Walking a small helical binder across an arginine-rich face of UreE

The target is the urease accessory protein UreE from Pseudomonadota, a protein that helps deliver nickel to the enzyme urease. The site considered here poses a mixed chemical problem. One strand carries several arginines, which are positively charged and hold water tightly, but between them sit alanine and methionine, and a neighboring strand adds phenylalanine and leucine. A binder has to answer the charge with acids or hydrogen bonds and also cover the greasy patches, all within a small footprint. Structures and outcomes alike were computed by a prediction model, not measured, so real binding may differ.

Target sequence: MSSSLIRATKVIRRDALSGEIVDRIVLDHGDRHRRRMAMRGVGGLSFLLDLPAPTVLDDGDALVLQDGRLVWVEAAPERLLEIRAADDLALKRLIWHIGNRHIPAEIGTDAVHIAYDHVLAEMVRGLGGTAEPVERPFRPEGGAYAGEAAGHHHGHGHAHDHGHDHPHPHSHGAVSG

The binder is a 63-residue minibinder built mostly from helices.

Starting binder sequence: MDPVFFQIYKEFFKEFFSERGFNVVGDRVEGIELTPEAVLRLDDALEPDDDKSPEELIAILKQ

This is the structural model for those sequences.
């Protein structure tokens, strides 16, 4: 009977909703862009993420279970490089080099963060910046596909996980729908 | 695969095939066992706008 399978079929953004939060799920950035994925919350609740389309899950968003209860999404700390420069122009130039190489980056006021990679650390230092390992949540810029009307992604085929989870991020799975 | 996750995927695919008119008895679809390997193959092959025919889905199960 399908009633024994617990599903989360909707995402509610952090600023939009009230409801009972019954568990939380801790996900790195790679696992925060999925359509279908079996999950276990830190409190032990097991369920299936089953969204109409691949959706980006942000820290503080909630997954809506079939009975209306919520599972809170927490962004996991990840090993990153914290990149800084002597002045603002130097940092802007580093950002340009990072972007030119299609490296996902979180751009802040005083620093840029990318996934840890010793070769990229050497590149940054060679260009006159600093690169320090840190552990923190990673929220890279959305890139061009995040702003596209059609929602297409720029990957060369499939992610290396066992799911095909990049079909269309603009689903109509809202609570009121 | 985590046994709890296997159970979740198994129940999902049992419903998936049942809704499409396949014979689902226990953990078998058209007599073919839903093993951890089978559900992983199905999950990997199934895309959101998937146009796979019933025959293609059964072929994936039989691998």
């Amino acid at each position: 009977m399908s009633s024994s399978l617990i599903r989360a079929t909707k995402v509610i953004r952090r600023d939009a909703l009230s409801g009972e939060i019954v568990d939380r799920i801790v996900l790195d950035h790679g696992d925060r862009h999925r359509r279908r994925m079996a999950m276990r919350g830190v409190g032990g609740l097991s369920f299936l993420l089953d969204l109409p389309a691949p959706t980006v899950l942000d820290d503080g968003d909630a997954l809506v279970l079939q009975d209306g209860r919520l599972v809170w999404v927490e962004a996991a700390p990840e090993r990153l490089l914290e990149i800084r420069a002597a002045d603002d122009l130097a940092l802007k130039r580093l950002i340009w080099h990072i972007g030119n190489r299609h490296i996902p980056a979180e751009i802040g006021t005083d620093a840029v963060h990318i996934a840890y990679d010793h070769v990229l650390a050497e590149m940054v230092r060679g260009l006159g910046g600093t690169a320090e390992p840190v552990e923190r949540p990673f929220r890279p810029e959305g890139g061009a596909y995040a702003g596209e009307a059609a929602g297409h992604h720029h990957g060369h085929g499939h992610a290396h996980d066992h799911g095909h989870d990049h079909p269309h991020p603009h689903s109509h799975g809202a609570v009121s729908g | 695969m985590d046994p709890v996750f296997f159970q979740i995927y198994k129940e999902f695919f049992k419903e998936f095939f049942s809704e499409r008119g396949f014979n689902v008895v226990g953990d078998r679809v058209e007599g073919i066992e839903l093993t951890p390997e089978a559900v992983l193959r199905l999950d990997d092959a199934l895309e959101p706008d998937d146009d796979k025919s019933p025959e293609e889905l059964i072929a994936i199960l039989k691998q």

In the starting model, the binder's first helix lay over the target's strands. Its Phe5 covered the target's Ala38, Met39 and Arg40; its Ile8 reached the target's Leu5, Ala38, Ser46, Phe47 and Leu48; and its Phe12 sat against the target's Leu5, Arg36 and Leu48. Binder Tyr9 hydrogen-bonded to the backbone of target Ala38. Acids worked around the rim: binder Asp2 paired with target Arg40, Glu15 with Arg7, and Asp43, on the second helix, with Arg36. This design was the first parent, the one each swap was judged against.

The first step was Glu11Asp, on the first helix. Glu11 made only slight contact with the target's Ser4 and Leu5. If Glu11Asp were tested, it should come out about level with the parent, according to the prediction. The pose shifted a little and Asp11 rested more firmly on target Leu5. The swap kept the negative charge and shortened the side chain by one carbon, which may be why little changed. The parent stayed as it was.

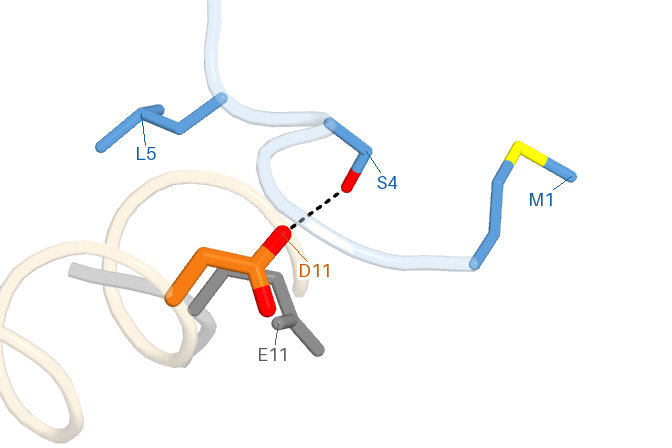
Close-up of Glu11Asp, with the old side chain in gray, the new one in orange and the target's Met1, Ser4 and Leu5 in blue. Each close-up shows one of several predicted models, with close polar atoms joined by dashes; the text counts only contacts that most of the models share.

The next step was Phe5Arg, replacing the aromatic ring that lay over the target's Ala38, Met39 and Arg40. Phe5Arg: predicted binding deteriorated greatly versus the parent. The model no longer settled on a trustworthy arrangement of the two chains, so no new contacts can be read. A likely reason is that a positive charge was placed beside target Arg40 where a greasy side chain had been. The swap was dropped.

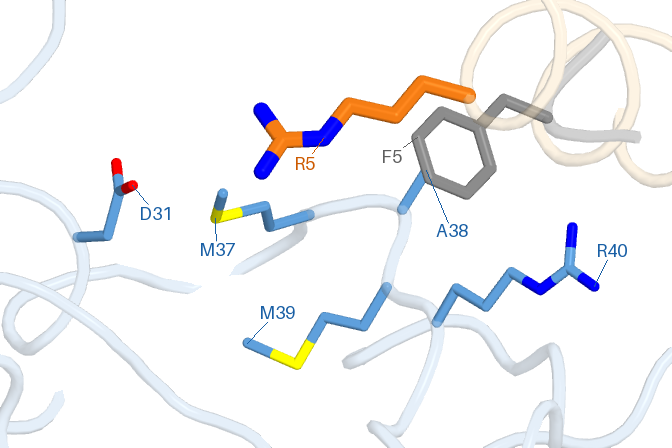
Close-up of Phe5Arg near the target's Asp31, Met37, Ala38, Met39 and Arg40.

Two swaps then came together, Phe12Lys + Asp43Glu. Phe12 touched the target's Leu5, Arg36 and Leu48, while Asp43 held a salt bridge with the same Arg36. As long as this pair was included, the binder was predicted to underperform the parent by a wide margin. Again no dependable pose emerged. Lysine brings a positive charge toward an arginine, which may have hurt, but the pair was not separated and Asp43Glu may have contributed. The parent was kept.

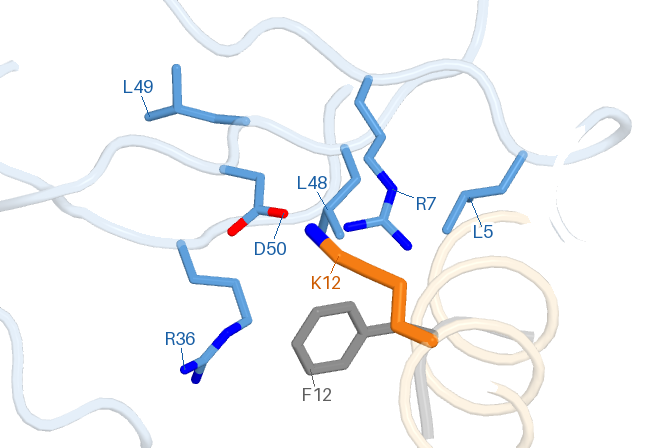
Close-up of Phe12Lys, laid onto the earlier design's pose, near the target's Leu5, Arg7, Arg36, Leu48, Leu49 and Asp50.

Tyr9Phe removed a single hydroxyl group. Tyr9 lay against target Ala38 and hydrogen-bonded to that residue's backbone through its side chain. The Tyr9Phe mutant should bind the target far less avidly than the parent, the model suggested. It gave no reliable placement for the new complex. Phenylalanine keeps the ring but cannot make the hydrogen bond, so the loss of that bond is the probable cause. The tyrosine stayed.

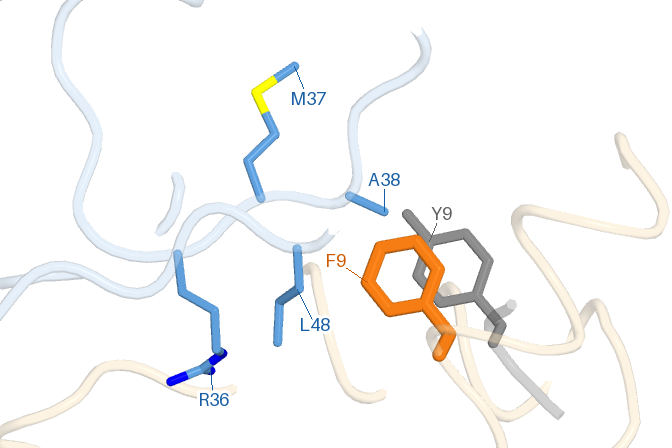
Close-up of Tyr9Phe near the target's Arg36, Met37, Ala38 and Leu48.

The following step joined Ile8Tyr + Glu47His. Ile8 was the most widely connected greasy residue, touching the target's Leu5, Ala38, Ser46, Phe47 and Leu48; Glu47, in a loop, only grazed target His158. If the pair were tested, it should come out far behind the parent, by the model's estimate. No interface could be read with confidence. Tyrosine is bulkier and more polar than isoleucine and may not have suited the space, though the histidine cannot be ruled out. Neither swap was carried forward.

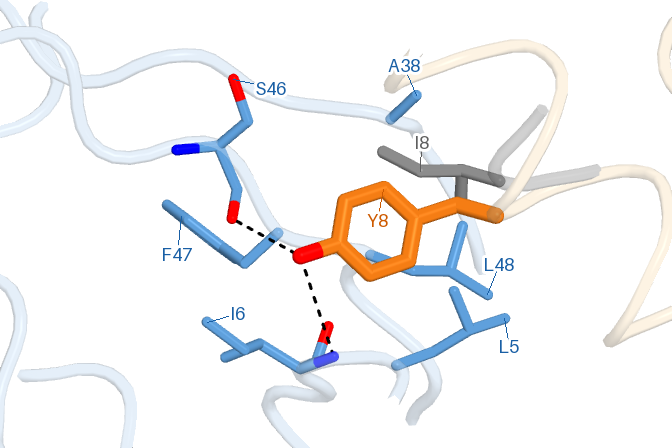
Close-up of Ile8Tyr near the target's Leu5, Ile6, Ala38, Ser46, Phe47 and Leu48.

Next came Phe5Leu + Pro48Asp. Phe5 still covered the target's Ala38, Met39 and Arg40, and Pro48, in a loop, rested on target Arg35. Phe5Leu + Pro48Asp: predicted binding improved greatly over the parent. In a shifted pose, Leu5 kept Ala38 and Met39 but let go of Arg40, while Asp48 touched Arg35 and Pro54 only lightly. Elsewhere, binder Tyr9 gained target Met37, Asp43 moved its salt bridge from Arg36 to Arg34, and the backbone of Leu46 hydrogen-bonded to Arg35. Perhaps the smaller leucine allowed a better fit, or the new acid suited the arginines; the step cannot say which. This double swap became the new parent.

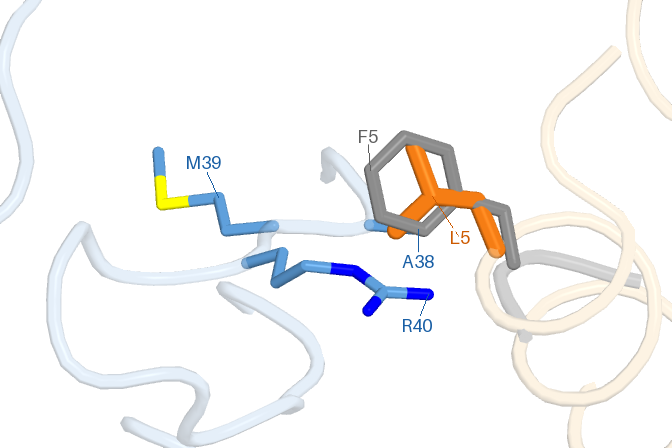
Close-up of Phe5Leu near the target's Ala38, Met39 and Arg40.

Leu46Glu was made on this new parent, at the end of the second helix, where the backbone of Leu46 hydrogen-bonded to target Arg35. As long as Leu46Glu was included, the binder was expected to underperform the parent badly. Glu46 did form a salt bridge with target Arg36, but the pose moved, the backbone bond disappeared, Tyr9 lost Met37 and binder Asp50 lost its own salt bridge with Arg36. One new charge pair apparently did not repay those losses. Leu46 was retained.

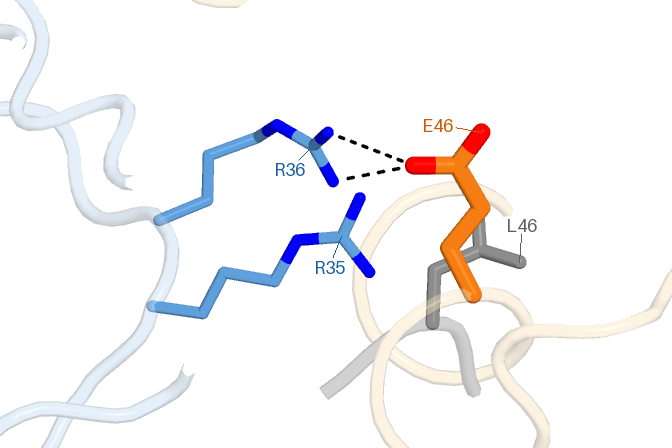
Close-up of Leu46Glu near the target's Arg35 and Arg36.

The next pair was Phe12Gln + Asp49Tyr. In this parent Phe12 met the target's Arg7, Arg36 and Leu48, and Asp49, in the loop after the second helix, brushed Arg35. The double mutant should bind the target far less avidly than the parent, in the model's view. No trustworthy pose was left to inspect. Glutamine is uncharged but polar, a poor replacement for a greasy ring against Leu48, which offers one plausible reason; Asp49Tyr remains a possible contributor. The parent was unchanged.

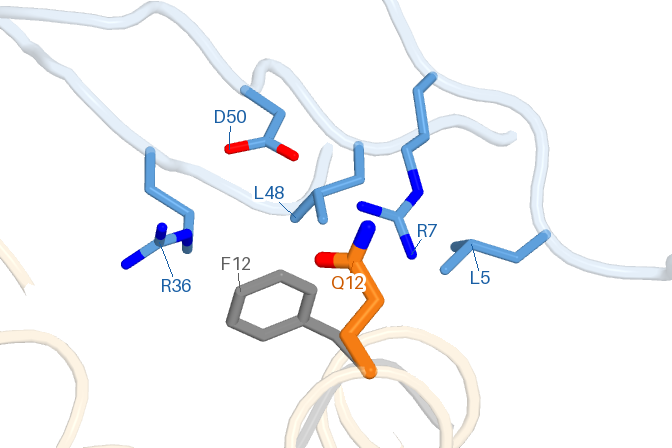
Close-up of Phe12Gln, laid onto the earlier design's pose, near the target's Leu5, Arg7, Arg36, Leu48 and Asp50.

Leu46Met returned to the position whose backbone bonded to target Arg35, this time with another greasy side chain. If Leu46Met were tested, it should come out far behind the parent, the prediction said. Met46 made only faint contact with Arg36, and the shifted pose lost the backbone bond to Arg35, Tyr9's contact with Met37, Phe12's with Arg7 and Asp50's salt bridge with Arg36. Those losses fit the outcome, but they do not explain why so mild a swap should cause them. It was set aside.

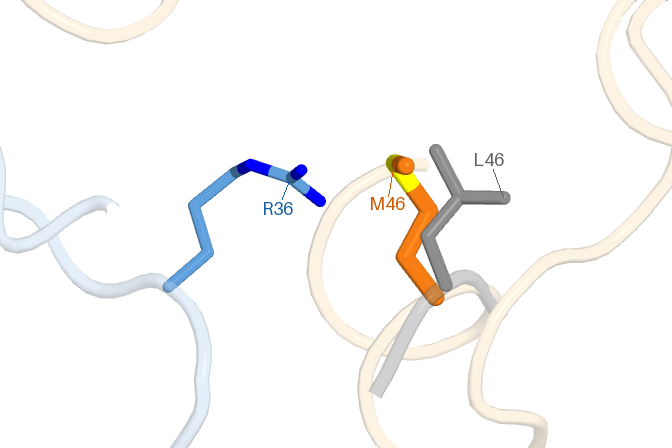
Close-up of Leu46Met, with the old binder laid onto the new pose, near the target's Arg36.

Asp2Phe + Glu11Arg replaced two acids. Asp2 held a salt bridge with target Arg40, and Glu11 lightly touched Ser3, Ser4 and Leu5. Asp2Phe + Glu11Arg: predicted binding deteriorated severely versus the parent. The model found no arrangement it could support. Losing the charge partner of Arg40 may have mattered, but with two swaps at once the blame cannot be assigned. Both acids were kept.

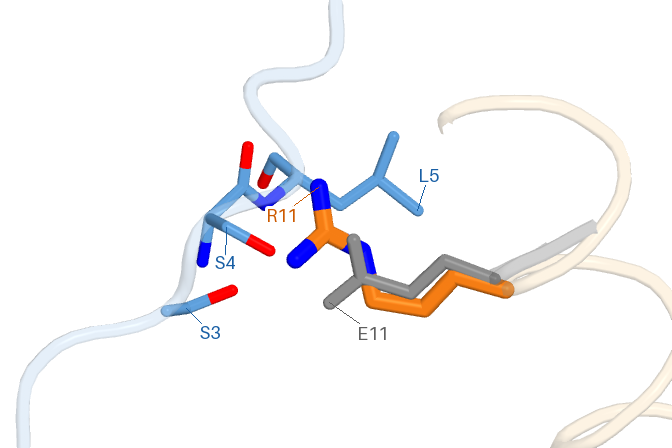
Close-up of Glu11Arg, laid onto the earlier design's pose, near the target's Ser3, Ser4 and Leu5.

Asp43Asn then exchanged a charged side chain for a neutral one of nearly the same size. Asp43 was in a salt bridge with target Arg34. As long as Asp43Asn was included, the binder was predicted to outbind the parent, by a clear though not huge margin. The pose shifted; Asn43 lay against target Arg36 and its side chain hydrogen-bonded to that residue's backbone, while the backbone of binder Asp49 gained a hydrogen bond to Arg35. The amide may simply have suited this spot better than the charge. Asp43Asn was added to the earlier two swaps, making a new parent.

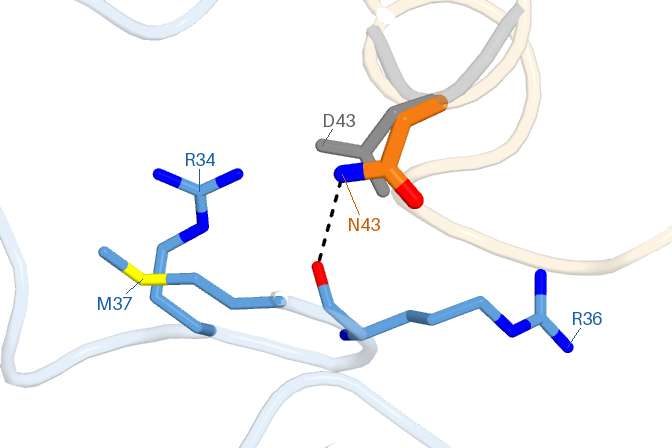
Close-up of Asp43Asn, with the old binder laid onto the new pose, near the target's Arg34, Arg36 and Met37.

Leu5Asp revisited the first helix, where Leu5 covered the target's Ala38 and Met39. The Leu5Asp mutant should bind the target far less avidly than the parent, as modelled. Asp5 gained a salt bridge with Arg40 and still touched Ala38, but Met39 was given up. The shifted pose also lost Asn43's contacts with Arg36 and Leu46's backbone bond to Arg35. An acid is a poor cover for methionine, which probably outweighed the new charge pair. Leu5 stayed.

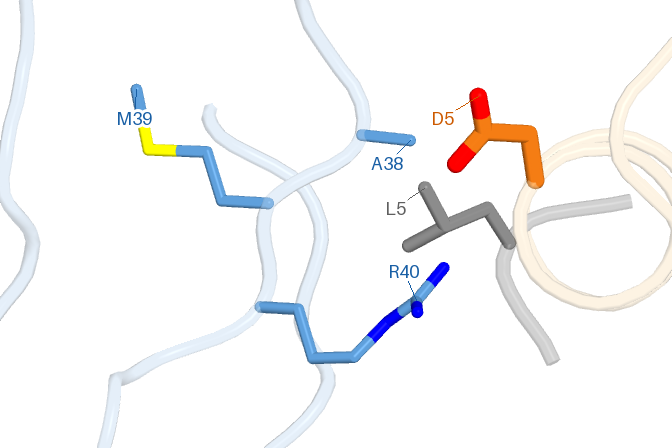
Close-up of Leu5Asp near the target's Ala38, Met39 and Arg40.

Leu46Ile tried a branched side chain of the same size at the position bonded through its backbone to target Arg35. If Leu46Ile were tested, it should come out roughly level with the parent, on the model's reckoning. The backbone bond survived. Around it, Glu47 traded its salt bridge with Arg34 for contact with Arg35, Phe12 lost Leu5, and Asp49 lost its backbone bond to Arg35. Keeping the bond at position 46 may have helped offset these changes. The parent was not replaced.

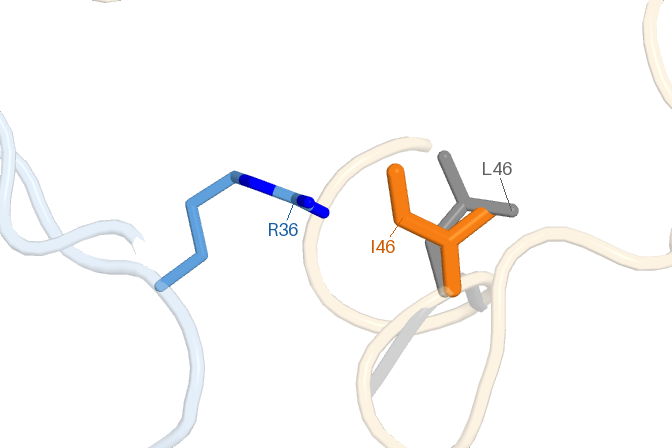
Close-up of Leu46Ile, with the old binder laid onto the new pose, near the target's Arg36.

Glu11Arg was now made alone. Glu11 only grazed target Leu5. Glu11Arg: predicted binding deteriorated sharply versus the parent. No pose was reliable enough to describe. The lost contact was too small to explain this, so the reversal of charge near an arginine-rich target is the likelier cause. The glutamate was kept.

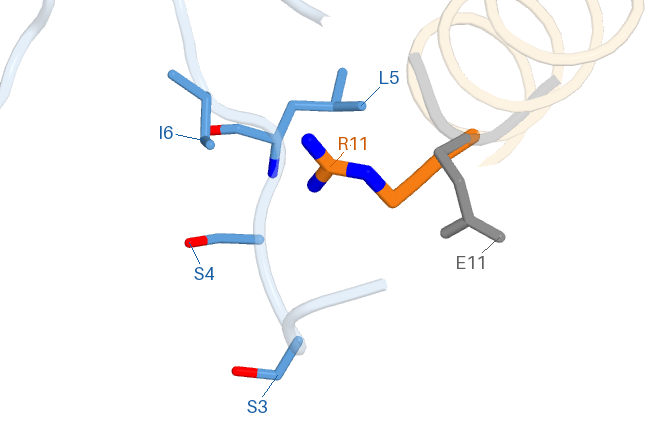
Close-up of Glu11Arg, laid onto the earlier design's pose, near the target's Ser3, Ser4, Leu5 and Ile6.

Asp51Ile changed a loop residue that lightly touched the target's His166 and His168. As long as Asp51Ile was included, the binder was expected to track the parent closely. Ile51 held no lasting contact with the target, and Glu47 lost its salt bridge with Arg34 as the pose shifted. The original side chain had little to lose, which may explain the small effect. The parent stood.

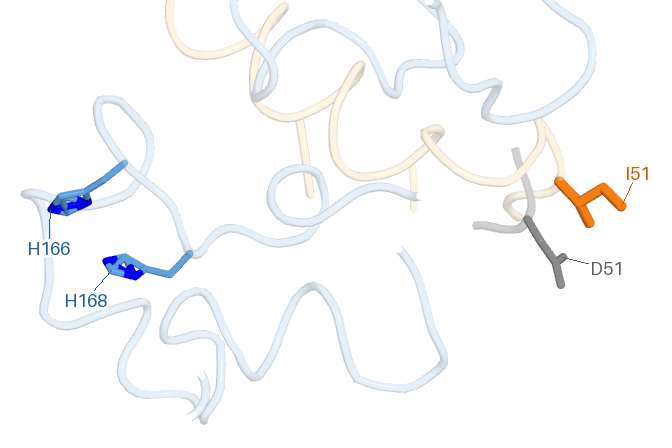
Close-up of Asp51Ile near the target's His166 and His168.

Asp49Asn + Lys52Tyr altered the same loop. The backbone of Asp49 hydrogen-bonded to target Arg35, while Lys52 had no steady partner. The double mutant should bind the target about as the parent does, the model indicated. Asn49 only skimmed Arg35 and Tyr52 found no partner; Glu47 gained contact with Arg35, but Phe12 lost Leu5 and Asp50 lost its salt bridge with Arg36. Why these losses cost so little is not clear from the contacts. Neither swap was adopted.

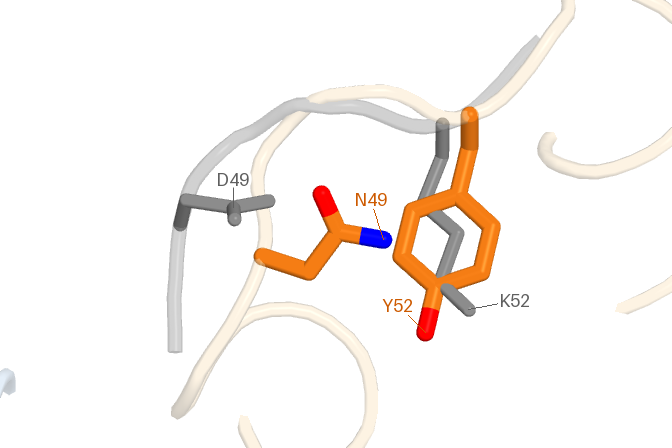
Close-up of Asp49Asn + Lys52Tyr, with the old binder laid onto the new pose and no target residue close enough to be drawn.

Ala45Leu + Glu55Leu placed leucines on the second and third helices, at positions without steady target contacts. If the pair were tested, it should come out nearly even with the parent, as computed. The pose shifted, but neither leucine found a lasting partner, in keeping with the small effect. The parent remained.

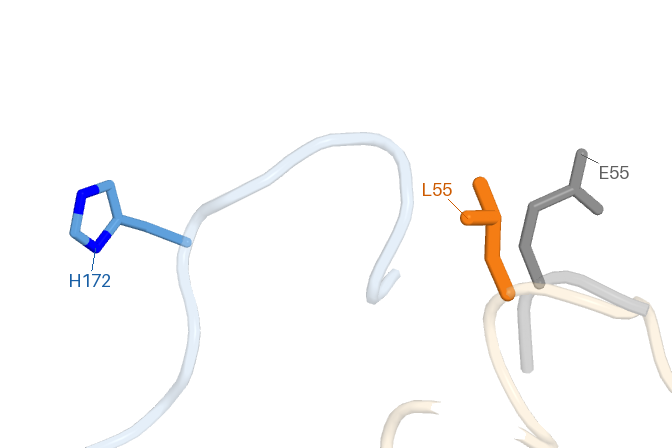
Close-up of Glu55Leu near the target's His172.

Asp44Pro put a proline within the second helix, where Asp44 slightly touched target Arg34. Asp44Pro: predicted binding deteriorated versus the parent, plainly but less drastically than in the worst steps. Glu47 gained contacts with Arg34, Arg35 and the backbone of Arg36, yet Asn43 lost its hold on Arg36 and Phe12 lost Leu5. Proline fits poorly inside helices, so it may have disturbed the neighboring Asn43. The swap was rejected.

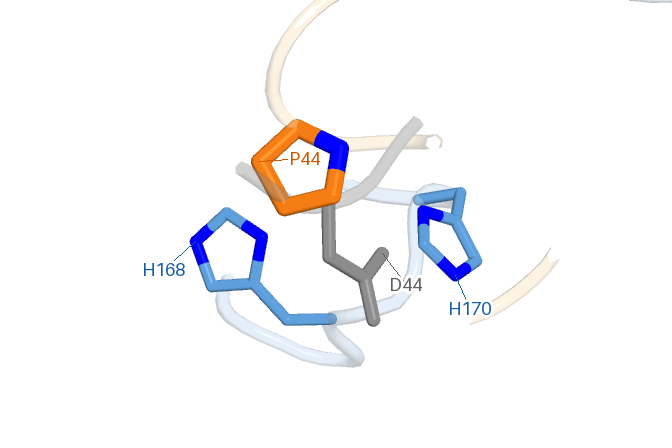
Close-up of Asp44Pro, with the old binder laid onto the new pose, near the target's His168 and His170.

Ile8Phe was a single swap at the residue touching the target's Leu5, Ala38, Ser46, Phe47 and Leu48. As long as Ile8Phe was included, the binder was predicted to fall far short of the parent. No dependable pose remained. Phenylalanine is as greasy as isoleucine but larger and flat, so size or shape, not polarity, is the likely problem. Ile8 was kept.

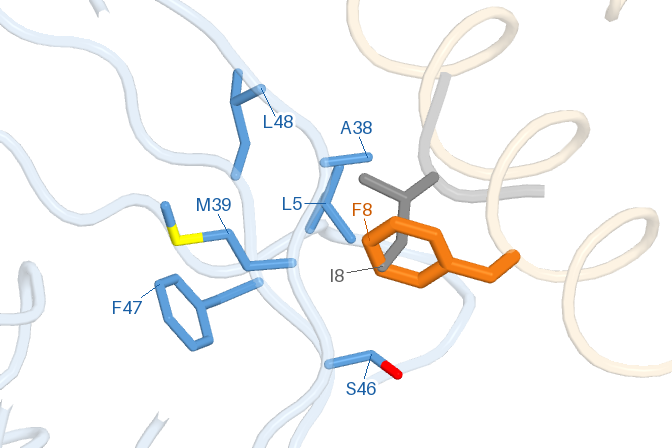
Close-up of Ile8Phe near the target's Leu5, Ala38, Met39, Ser46, Phe47 and Leu48.

The overall best was therefore the parent carrying Phe5Leu + Pro48Asp + Asp43Asn, predicted to bind far better than the starting design.

Final binder sequence: MDPVLFQIYKEFFKEFFSERGFNVVGDRVEGIELTPEAVLRLNDALEDDDDKSPEELIAILKQ

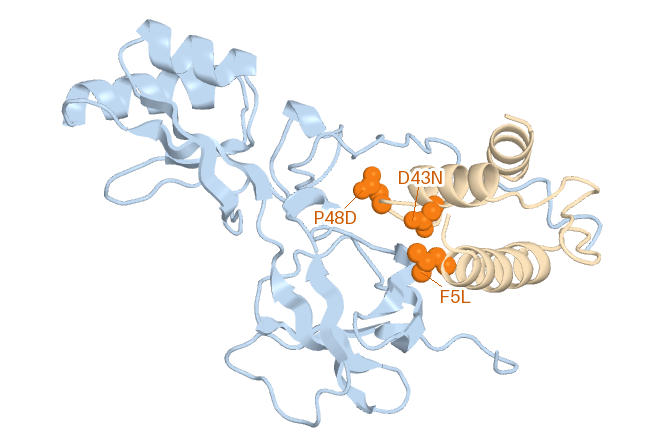
The whole final complex, with the target in pale blue, the binder in pale orange and the side chains that differ from the start shown as orange spheres.

What this target wants, as far as the predictions go, is a greasy first helix with polar partners around it. Position 5 favors leucine over the target's Ala38 and Met39; arginine and aspartate there both fared far worse, although leucine's own gain came alongside Pro48Asp. Position 8 favors isoleucine, and larger aromatic rings are best avoided. Position 9 needs tyrosine, for both its ring and its hydroxyl. Position 12 appears to want phenylalanine, though its polar replacements were only tried beside other swaps.

On the second helix, asparagine at position 43 was favored over aspartate, gripping the backbone of target Arg36. Position 46 accepted leucine or isoleucine, whereas methionine and glutamate lost its backbone bond to target Arg35; those swaps were judged against different parents, so the comparison is loose. Proline at position 44 is better avoided.

Around the arginines, negative charge is the safer choice. Position 11 tolerated aspartate but not arginine, and the final model pairs binder Asp2 with target Arg40, Glu47 with Arg34, and Asp50 with Arg35 and Arg36, although none of those three acids was tested alone. A new salt bridge did not rescue a swap that gave up greasy cover at position 5 or the backbone bond at position 46. The swaps tried at positions 45, 49, 51, 52 and 55 changed little, so the predictions favor spending effort on the first helix and the end of the second.